Designing a nanobody against a Mycoplasma lipoprotein

The target, a Mycoplasma lipoprotein or possibly one domain of it: MEFLRYGLVLASCAVGGGGGLYYSSRPTTMRTYMINNGKTPLRSGDPSWRYSSVIKNNKDKMTESGMAGILGGNSFDSPTDSQIENLRNYCTKYLRKHPRHVGAPVRSNLETFCTY

The starting nanobody, numbered sequentially like the target: EVQLVESGGGLVQPGGSLRLSCAASGRTSDLKAMAWFRQAPGQEREFVAGIYLSSGYILYADSVRGRFTNSRDNSKNTLYLQMNSLRAEDTAVYYCAASTDPYYDFLDTDYDENYWGQGTLVTVSS

In silico complex, binder last:
């Protein structure tokens, strides 16, 4: 009870100014959030070969994530120009969103398909 | 500029079937994705099934996979949801949604990006 109250108090007192919140400089975008968590988000201006590499490296995750529907096509072994541009636009759209507006499934897609 | 009208809801016994329709009108040539969502009393709205209109790619929520079938009639701008093997937990108001964004993620909870219908009630009860 006391250790649970201590842990619960820390979680509740985070509203009151926990040190971790001030450390992060409270990210306003998913891009900054992911950088703060050690990820390397794709940039909209990154070369096509970088996007192609991300697609190829994650081809096995395309169906369960729903990403196959966004990218289009039936195969991801040799990404097409269209698939690359679709991923570029998807990552650009969602990396600019505030983290509080991005639920866990979309966050997982960003960490998988929008990082290198 | 896009209007969505759902129909086909009603009362059905467990194990029964219903077919929902969503008729889209207005500037429908700009639509890139359409989907069904549902909301039971006291619950958050949840994704059921969706289609990306250019590719024809269809995604289902795990809870309905194998029981529900999403389909579209392009000539009528109509999205259908065939619901088979209905269960009490399928009771909800079913909403049609549409987006003009080809990069819309169906699992995105920012519902302000979508056009919405008024909903149709499905009740599964003995």

Every structure and effect on binding described here comes from computation, not experiment.

1. Swapping Y to L at position 103 and E to R at position 113, both in the binder's CDR3, is predicted to reduce affinity. Y103 lies against target N86, N89 and Y90, while leucine gives up the Y90 contact and a hydrogen bond to N89. E113 forms salt bridges with target K93 and K97, whereas arginine finds no lasting partner and brings a like charge toward these lysines. Either swap could be responsible, and the starting design remains the running best.

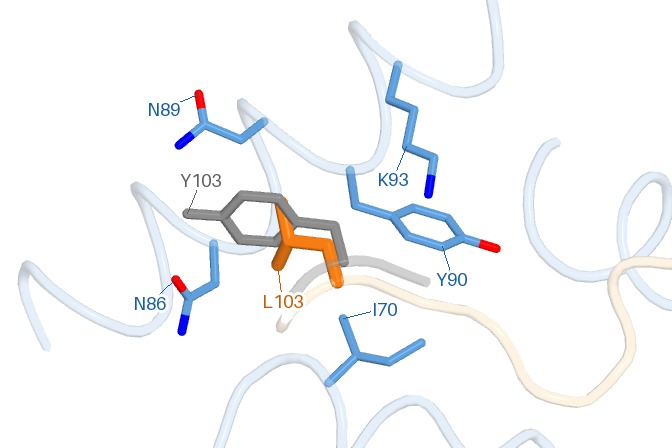
Y to L at position 103 beside target N86, N89 and Y90, with the old side chain gray, the new one orange and target residues blue. Each close-up shows one of several predicted models, with close polar atoms joined by dashes; the discussion ignores those that don't recur across predictions.

2. Within CDR3, changing D to Q at position 108 and T to K at position 109 increases predicted affinity. Glutamine still rests against target Y94 but loses the aspartate's hydrogen bond to it and salt bridge to target K97. Where T109 only grazes target H101, K109 makes a backbone-to-backbone hydrogen bond with it and contacts target G103. A closer fit to this target loop may outweigh the lost charge pair. Both swaps enter the running best.

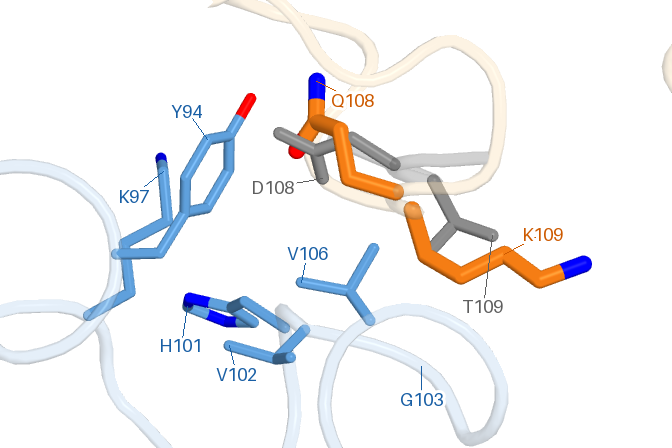
D to Q at position 108 and T to K at position 109, near target Y94, K97, H101 and G103.

3. L to G at position 107 is likely an improvement. The CDR3 leucine leans on target P105, while glycine only brushes target G103, P105 and V106. Contacts alone do not explain the gain, but glycine permits backbone angles that other residues disfavor and may let CDR3 settle more comfortably. This single swap is carried forward.

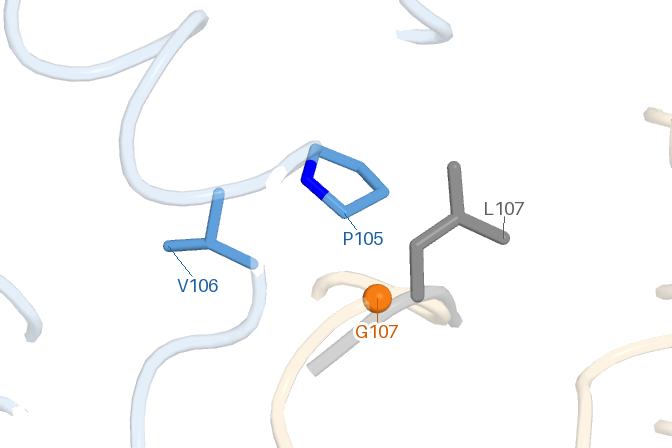
L to G at position 107, near target P105 and V106.

4. When you put Y to S at position 57 and G to L at position 107 into the binder, predicted affinity falls sharply. Y57, in CDR2, hydrogen bonds to the backbone of target T63 and covers target A68 and G69. Serine scarcely reaches G69. L107 regains target P105 but reverses the preceding favorable swap, so both changes may contribute. Neither is kept.

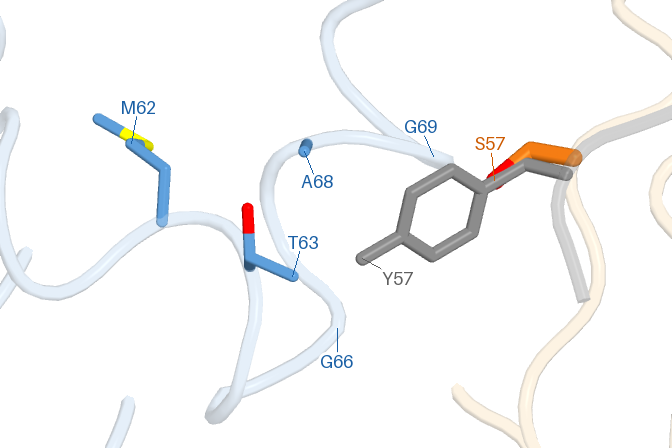
Y to S at position 57, near target T63, A68 and G69.

5. For binding to the target, combining S to Q at position 55, D to Y at position 110 and E to Q at position 113 is predicted to be very harmful. CDR2 position 55 stays on the fringe of the interface with either residue. In CDR3, Y110 loses the salt bridge to target K97 and most of the contact with target H101, and Q113 loses those to target K93 and K97. Removing this much negative charge opposite the lysines is a plausible cause. The running best stands.

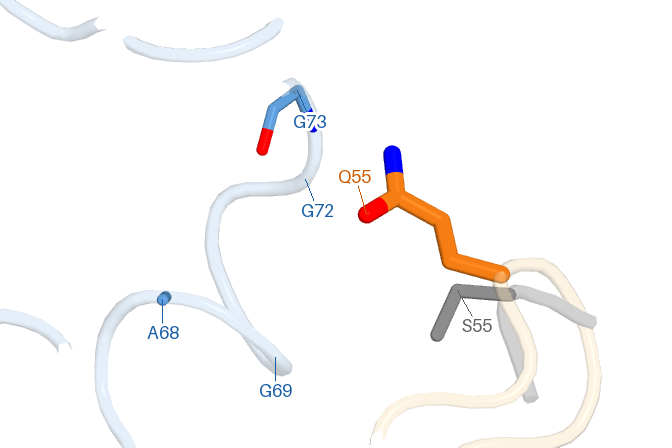
S to Q at position 55, near target A68, G69, G72 and G73.

6. Judged against the running best, the variant with Y to D at position 57, L to N at position 59 and D to Y at position 105 has a far looser predicted hold. It cannot be placed reliably, so its contacts are unknown. In the running best, Y57 and L59 cover the small target residues G66, A68 and G69, which offer little to polar replacements. D105 sits among target Y90, Y94 and V106 and hydrogen bonds to Y90, Y94 and N109, an arrangement tyrosine might crowd. All three swaps are dropped.

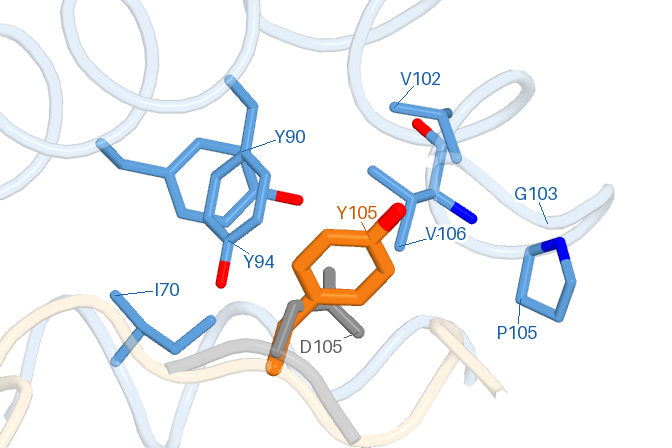
D to Y at position 105, with the variant laid onto the earlier pose near target Y90, Y94 and V106.

7. Swapping S to R at position 54, Q to D at position 108 and K to T at position 109 is predicted to be about neutral for affinity. CDR2 position 54 makes no lasting contact either way. D108 recovers its bonds to target Y94 and K97, while T109 hydrogen bonds to the backbone of target R100 and H101 but lacks the lysine's G103 contact. With G107 present, the original pair at 108 and 109 appears to be a workable alternative. The running best is unchanged.

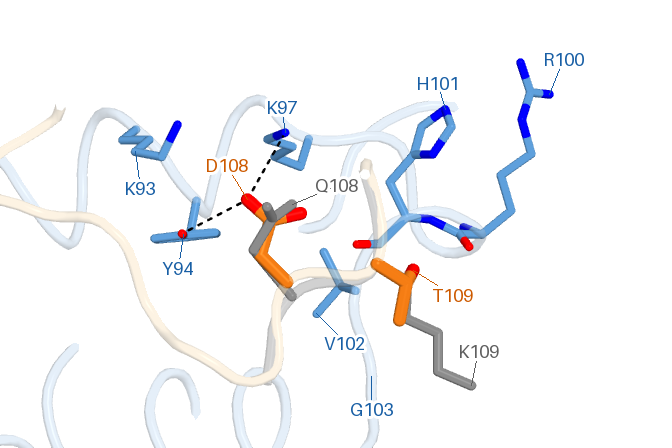
Q to D at position 108 and K to T at position 109, near target Y94, K97, R100 and H101.

8. Within the binder, changing Y to L at position 57, Q to D at position 108 and E to D at position 113 increases predicted affinity. L57 gives up the hydrogen bond to target T63 and settles against target G66 and A68. D108 hydrogen bonds to target Y94 and pairs with both K93 and K97, while the shortened D113 only skims K97. Binder G107 also gains a backbone hydrogen bond with target G103. Position 108 seems to take over the charge pairing from 113, though no swap can be credited alone. All three join the running best.

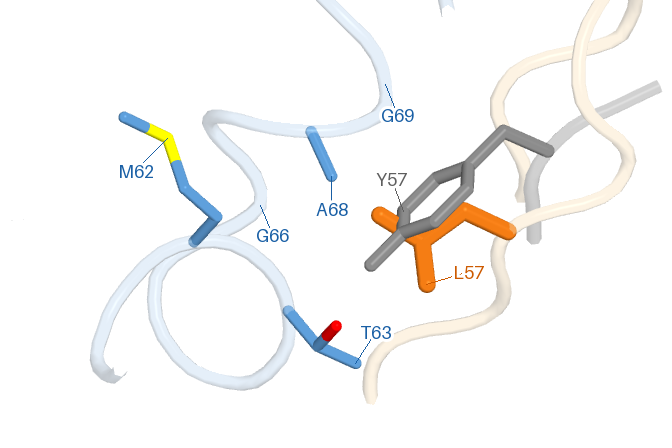
Y to L at position 57, near target T63, G66, A68 and G69.

9. Combining Y to F at position 52, D to R at position 101 and Y to W at position 103 is likely a major setback. F52, in CDR2, retains target G69 and I70 but loses G66. W103 retains target N89 and Y90 but loses N86 and the hydrogen bond to N89. R101, in CDR3, forfeits the salt bridge to target K93. This charge reversal is a natural suspect, although the aromatic swaps also cost contacts. None is kept.

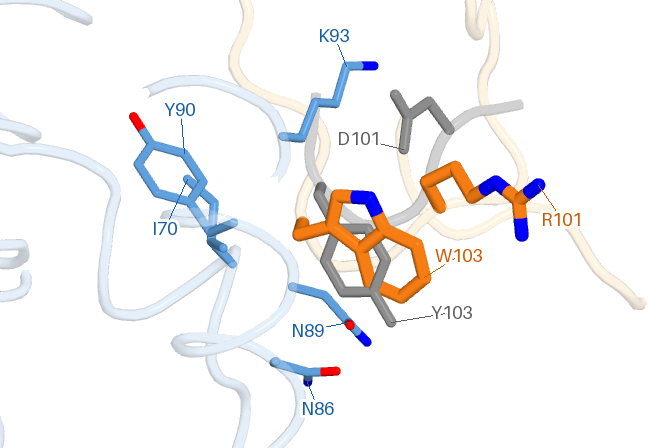
D to R at position 101 and Y to W at position 103, near target N86, N89, Y90 and K93.

10. When you put D to V at position 101 and D to Q at position 110 into the binder, predicted affinity falls steeply. Valine cannot pair with target K93. Q110 still touches target H101, but its link to target K97 becomes a neutral hydrogen bond instead of a salt bridge. The binder also shifts on the target, suggesting that these charges help to position it. The running best keeps both aspartates.

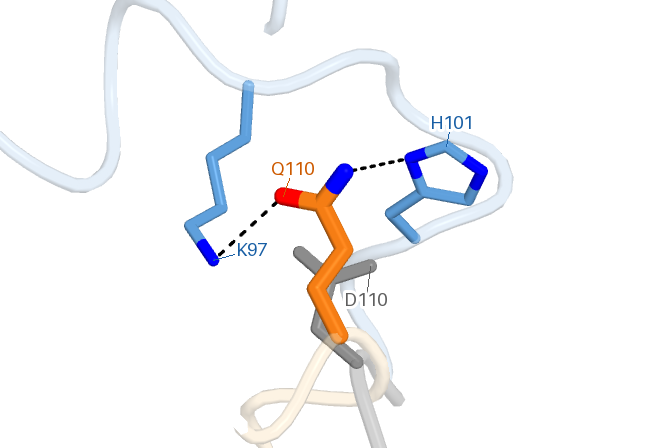
D to Q at position 110, near target K97 and H101.

11. For binding to the target, I to T at position 58 with P to R at position 102 is predicted to be largely inconsequential. CDR2 position 58 has no lasting target contact in either form. In CDR3, P102 just grazes target I70, whereas R102 hydrogen bonds to the backbone of target I70 and L71. The new bonds bring no net gain, perhaps because losing proline's rigidity offsets them. The swaps are not adopted.

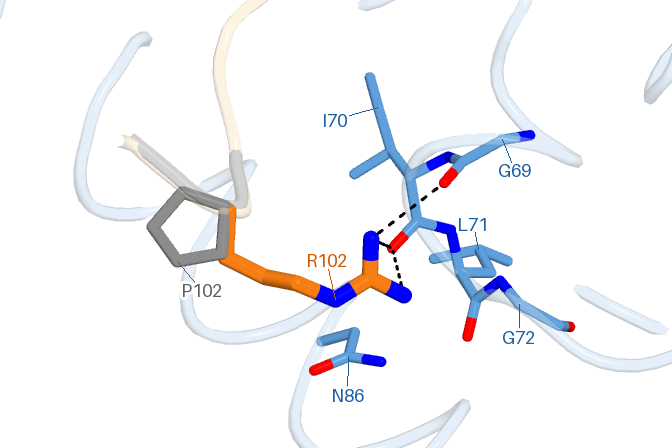
P to R at position 102, near target I70 and L71.

12. Judged against the running best, the variant with D to L at position 101, Y to G at position 103 and G to R at position 107 has a much looser predicted hold. No dependable pose emerges. The swaps remove the charge facing target K93, the ring against target N86, N89 and Y90, and the glycine whose backbone bonds to target G103. Any of these losses could unsettle CDR3, and the variant is set aside.

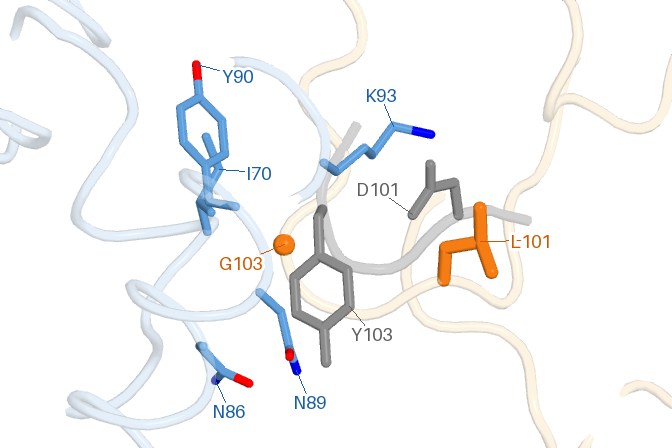
D to L at position 101 and Y to G at position 103, near target N86, N89, Y90 and K93.

13. The D to H swap at position 105 is predicted to leave affinity about the same. Histidine preserves the contacts with target Y90, Y94 and V106 and the hydrogen bonds to Y94 and N109. It trades the hydrogen bond to Y90 for one to the backbone of target S65 and also reaches target I70. Fit and hydrogen bonding thus appear to matter more here than negative charge. D105 stays in the running best.

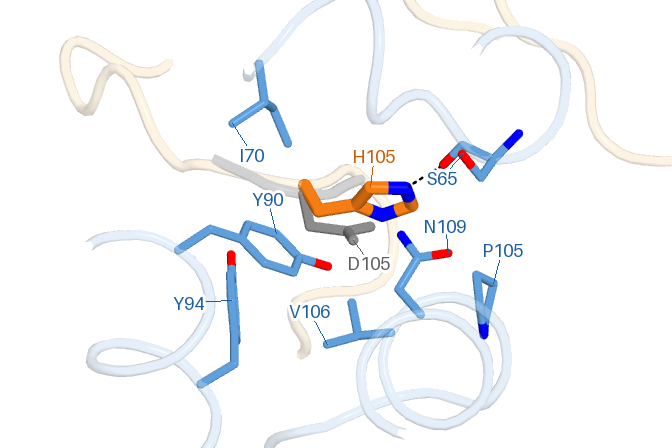
D to H at position 105, near target S65, I70, Y90, Y94, V106 and N109.

14. Within the binder, changing L to T at position 57 and Y to L at position 103 does not appreciably alter predicted affinity. T57 touches the target's T63 to G69 stretch only lightly, while binder L59 picks up target S65. L103 loses target N86 and the hydrogen bond to N89 but remains against N89 and Y90. Leucine can therefore be tolerated here, which casts more suspicion on R113 in the first variant, although the backgrounds differ. The running best stands.

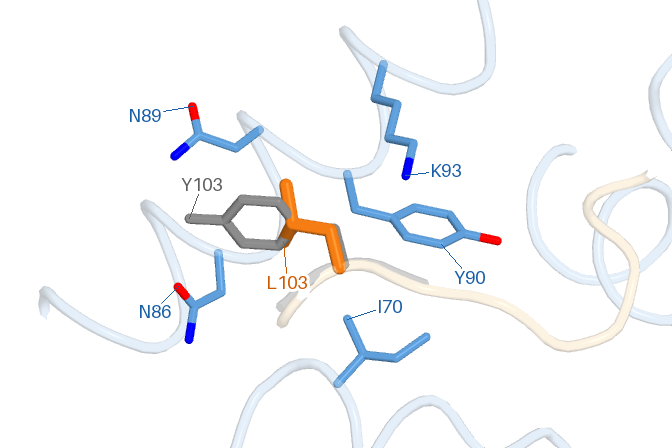
Y to L at position 103, near target N86, N89 and Y90.

15. Y to L at position 52 with L to Q at position 57 is likely a severe setback. The variant's position on the target is uncertain. In the running best, Y52 and L57 together cover target G66, A68, G69 and I70. Glycines leave the target's backbone exposed, and a flat ring may cover it better than a branched leucine. Polar glutamine may also suit the patch poorly. Neither swap is kept.

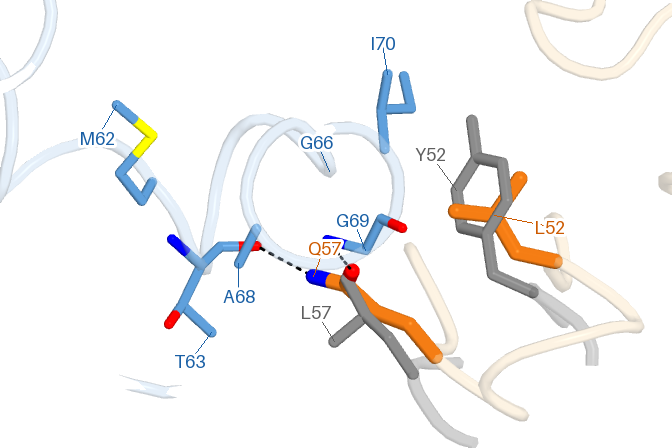
Y to L at position 52 and L to Q at position 57, near target G66, A68, G69 and I70.

16. When you put Y to S at position 52 and D to E at position 108 into the binder, predicted affinity drops sharply. Again the variant cannot be placed with confidence. Serine removes the ring that covers target G66, G69 and I70. Glutamate keeps the charge facing target K93 and K97, and the similarly sized glutamine is tolerated at 108 earlier, so the lost ring is the likelier cause. The variant is dropped.

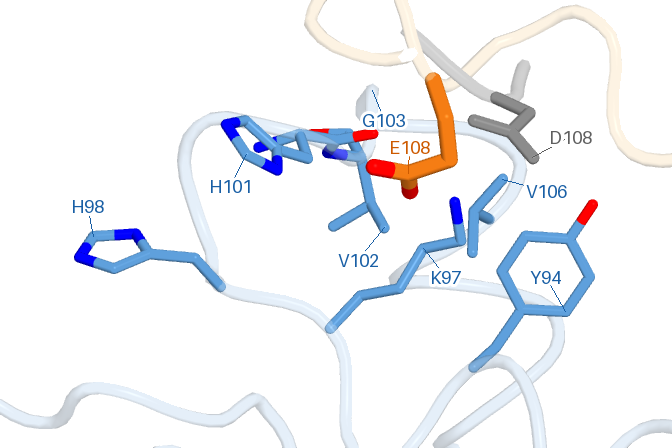
D to E at position 108, with the variant laid onto the earlier pose near target Y94, K97 and H101.

17. For binding to the target, combining Y to L at position 52, D to V at position 101 and D to N at position 105 is predicted to be very harmful. There is no trustworthy pose to inspect. L52 and V101 each appear in earlier variants with large losses, and they remove the ring over target G69 and the partner of target K93. Asparagine may matter less, since position 105 accepts histidine. None is carried forward.

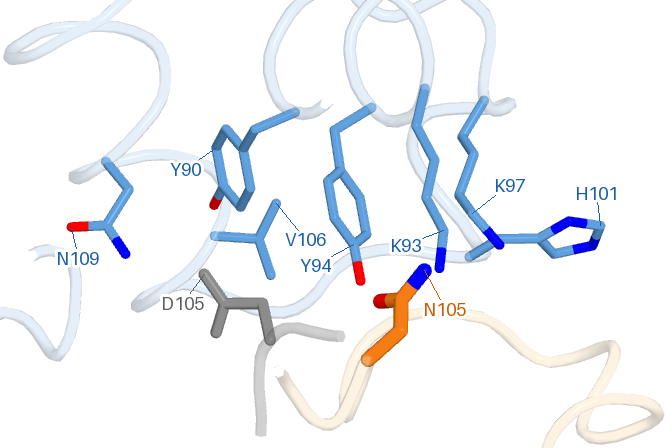
D to N at position 105, with the variant laid onto the earlier pose near target Y90, Y94 and N109.

18. Judged against the running best, the variant with L to Y at position 59 and D to E at position 101 has a looser predicted hold. Y59 still meets target G66, but binder Y52 and L57 lose it, perhaps displaced by the larger ring. E101 keeps its charge yet hardly touches target K93, and binder D108 also loses its salt bridge to that lysine. Side-chain length may therefore matter as well as charge. The running best stands.

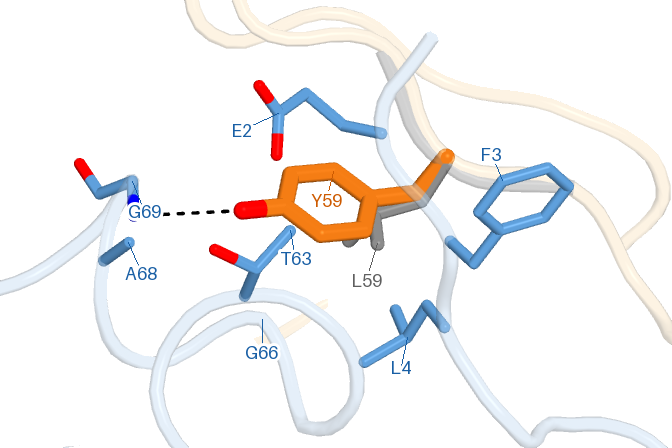
L to Y at position 59, with the old binder laid onto the new pose near target T63, G66, A68 and G69.

The best design overall is variant 8, with a confidently modelled interface and far better predicted binding than the start. It carries Y to L at position 57, L to G at position 107, T to K at position 109 and E to D at position 113, with position 108 back to aspartate.

Its sequence: EVQLVESGGGLVQPGGSLRLSCAASGRTSDLKAMAWFRQAPGQEREFVAGIYLSSGLILYADSVRGRFTNSRDNSKNTLYLQMNSLRAEDTAVYYCAASTDPYYDFGDKDYDDNYWGQGTLVTVSS

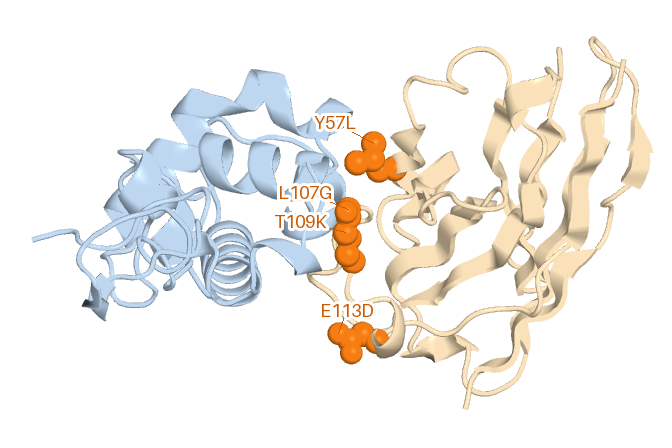
The whole final complex, with the target pale blue, the binder pale orange and side chains that differ from the start as orange spheres.

The predictions favor aspartates at binder positions 101, 108 and 110, facing target K93 and K97. They favor Y52, L57 and L59 as a mostly nonpolar cover for the target's G66 to I70 patch, with threonine tolerated at 57. Binder position 103 suits tyrosine, or possibly leucine, against target N89 and Y90, while 105 suits aspartate or histidine hydrogen bonding among target Y90, Y94 and N109. Along the target's H101 to G103 loop, the predictions favor backbone hydrogen bonds from binder G107 and K109, with glycine at 107 the only gain shown by a lone swap.

The changes to avoid are replacing Y52, altering D101, removing the charge at 110, restoring bulk at 107 and putting positive charge opposite the target's lysines. Each appears only in variants with weaker predicted binding, though always alongside other swaps, so the individual costs remain inferences.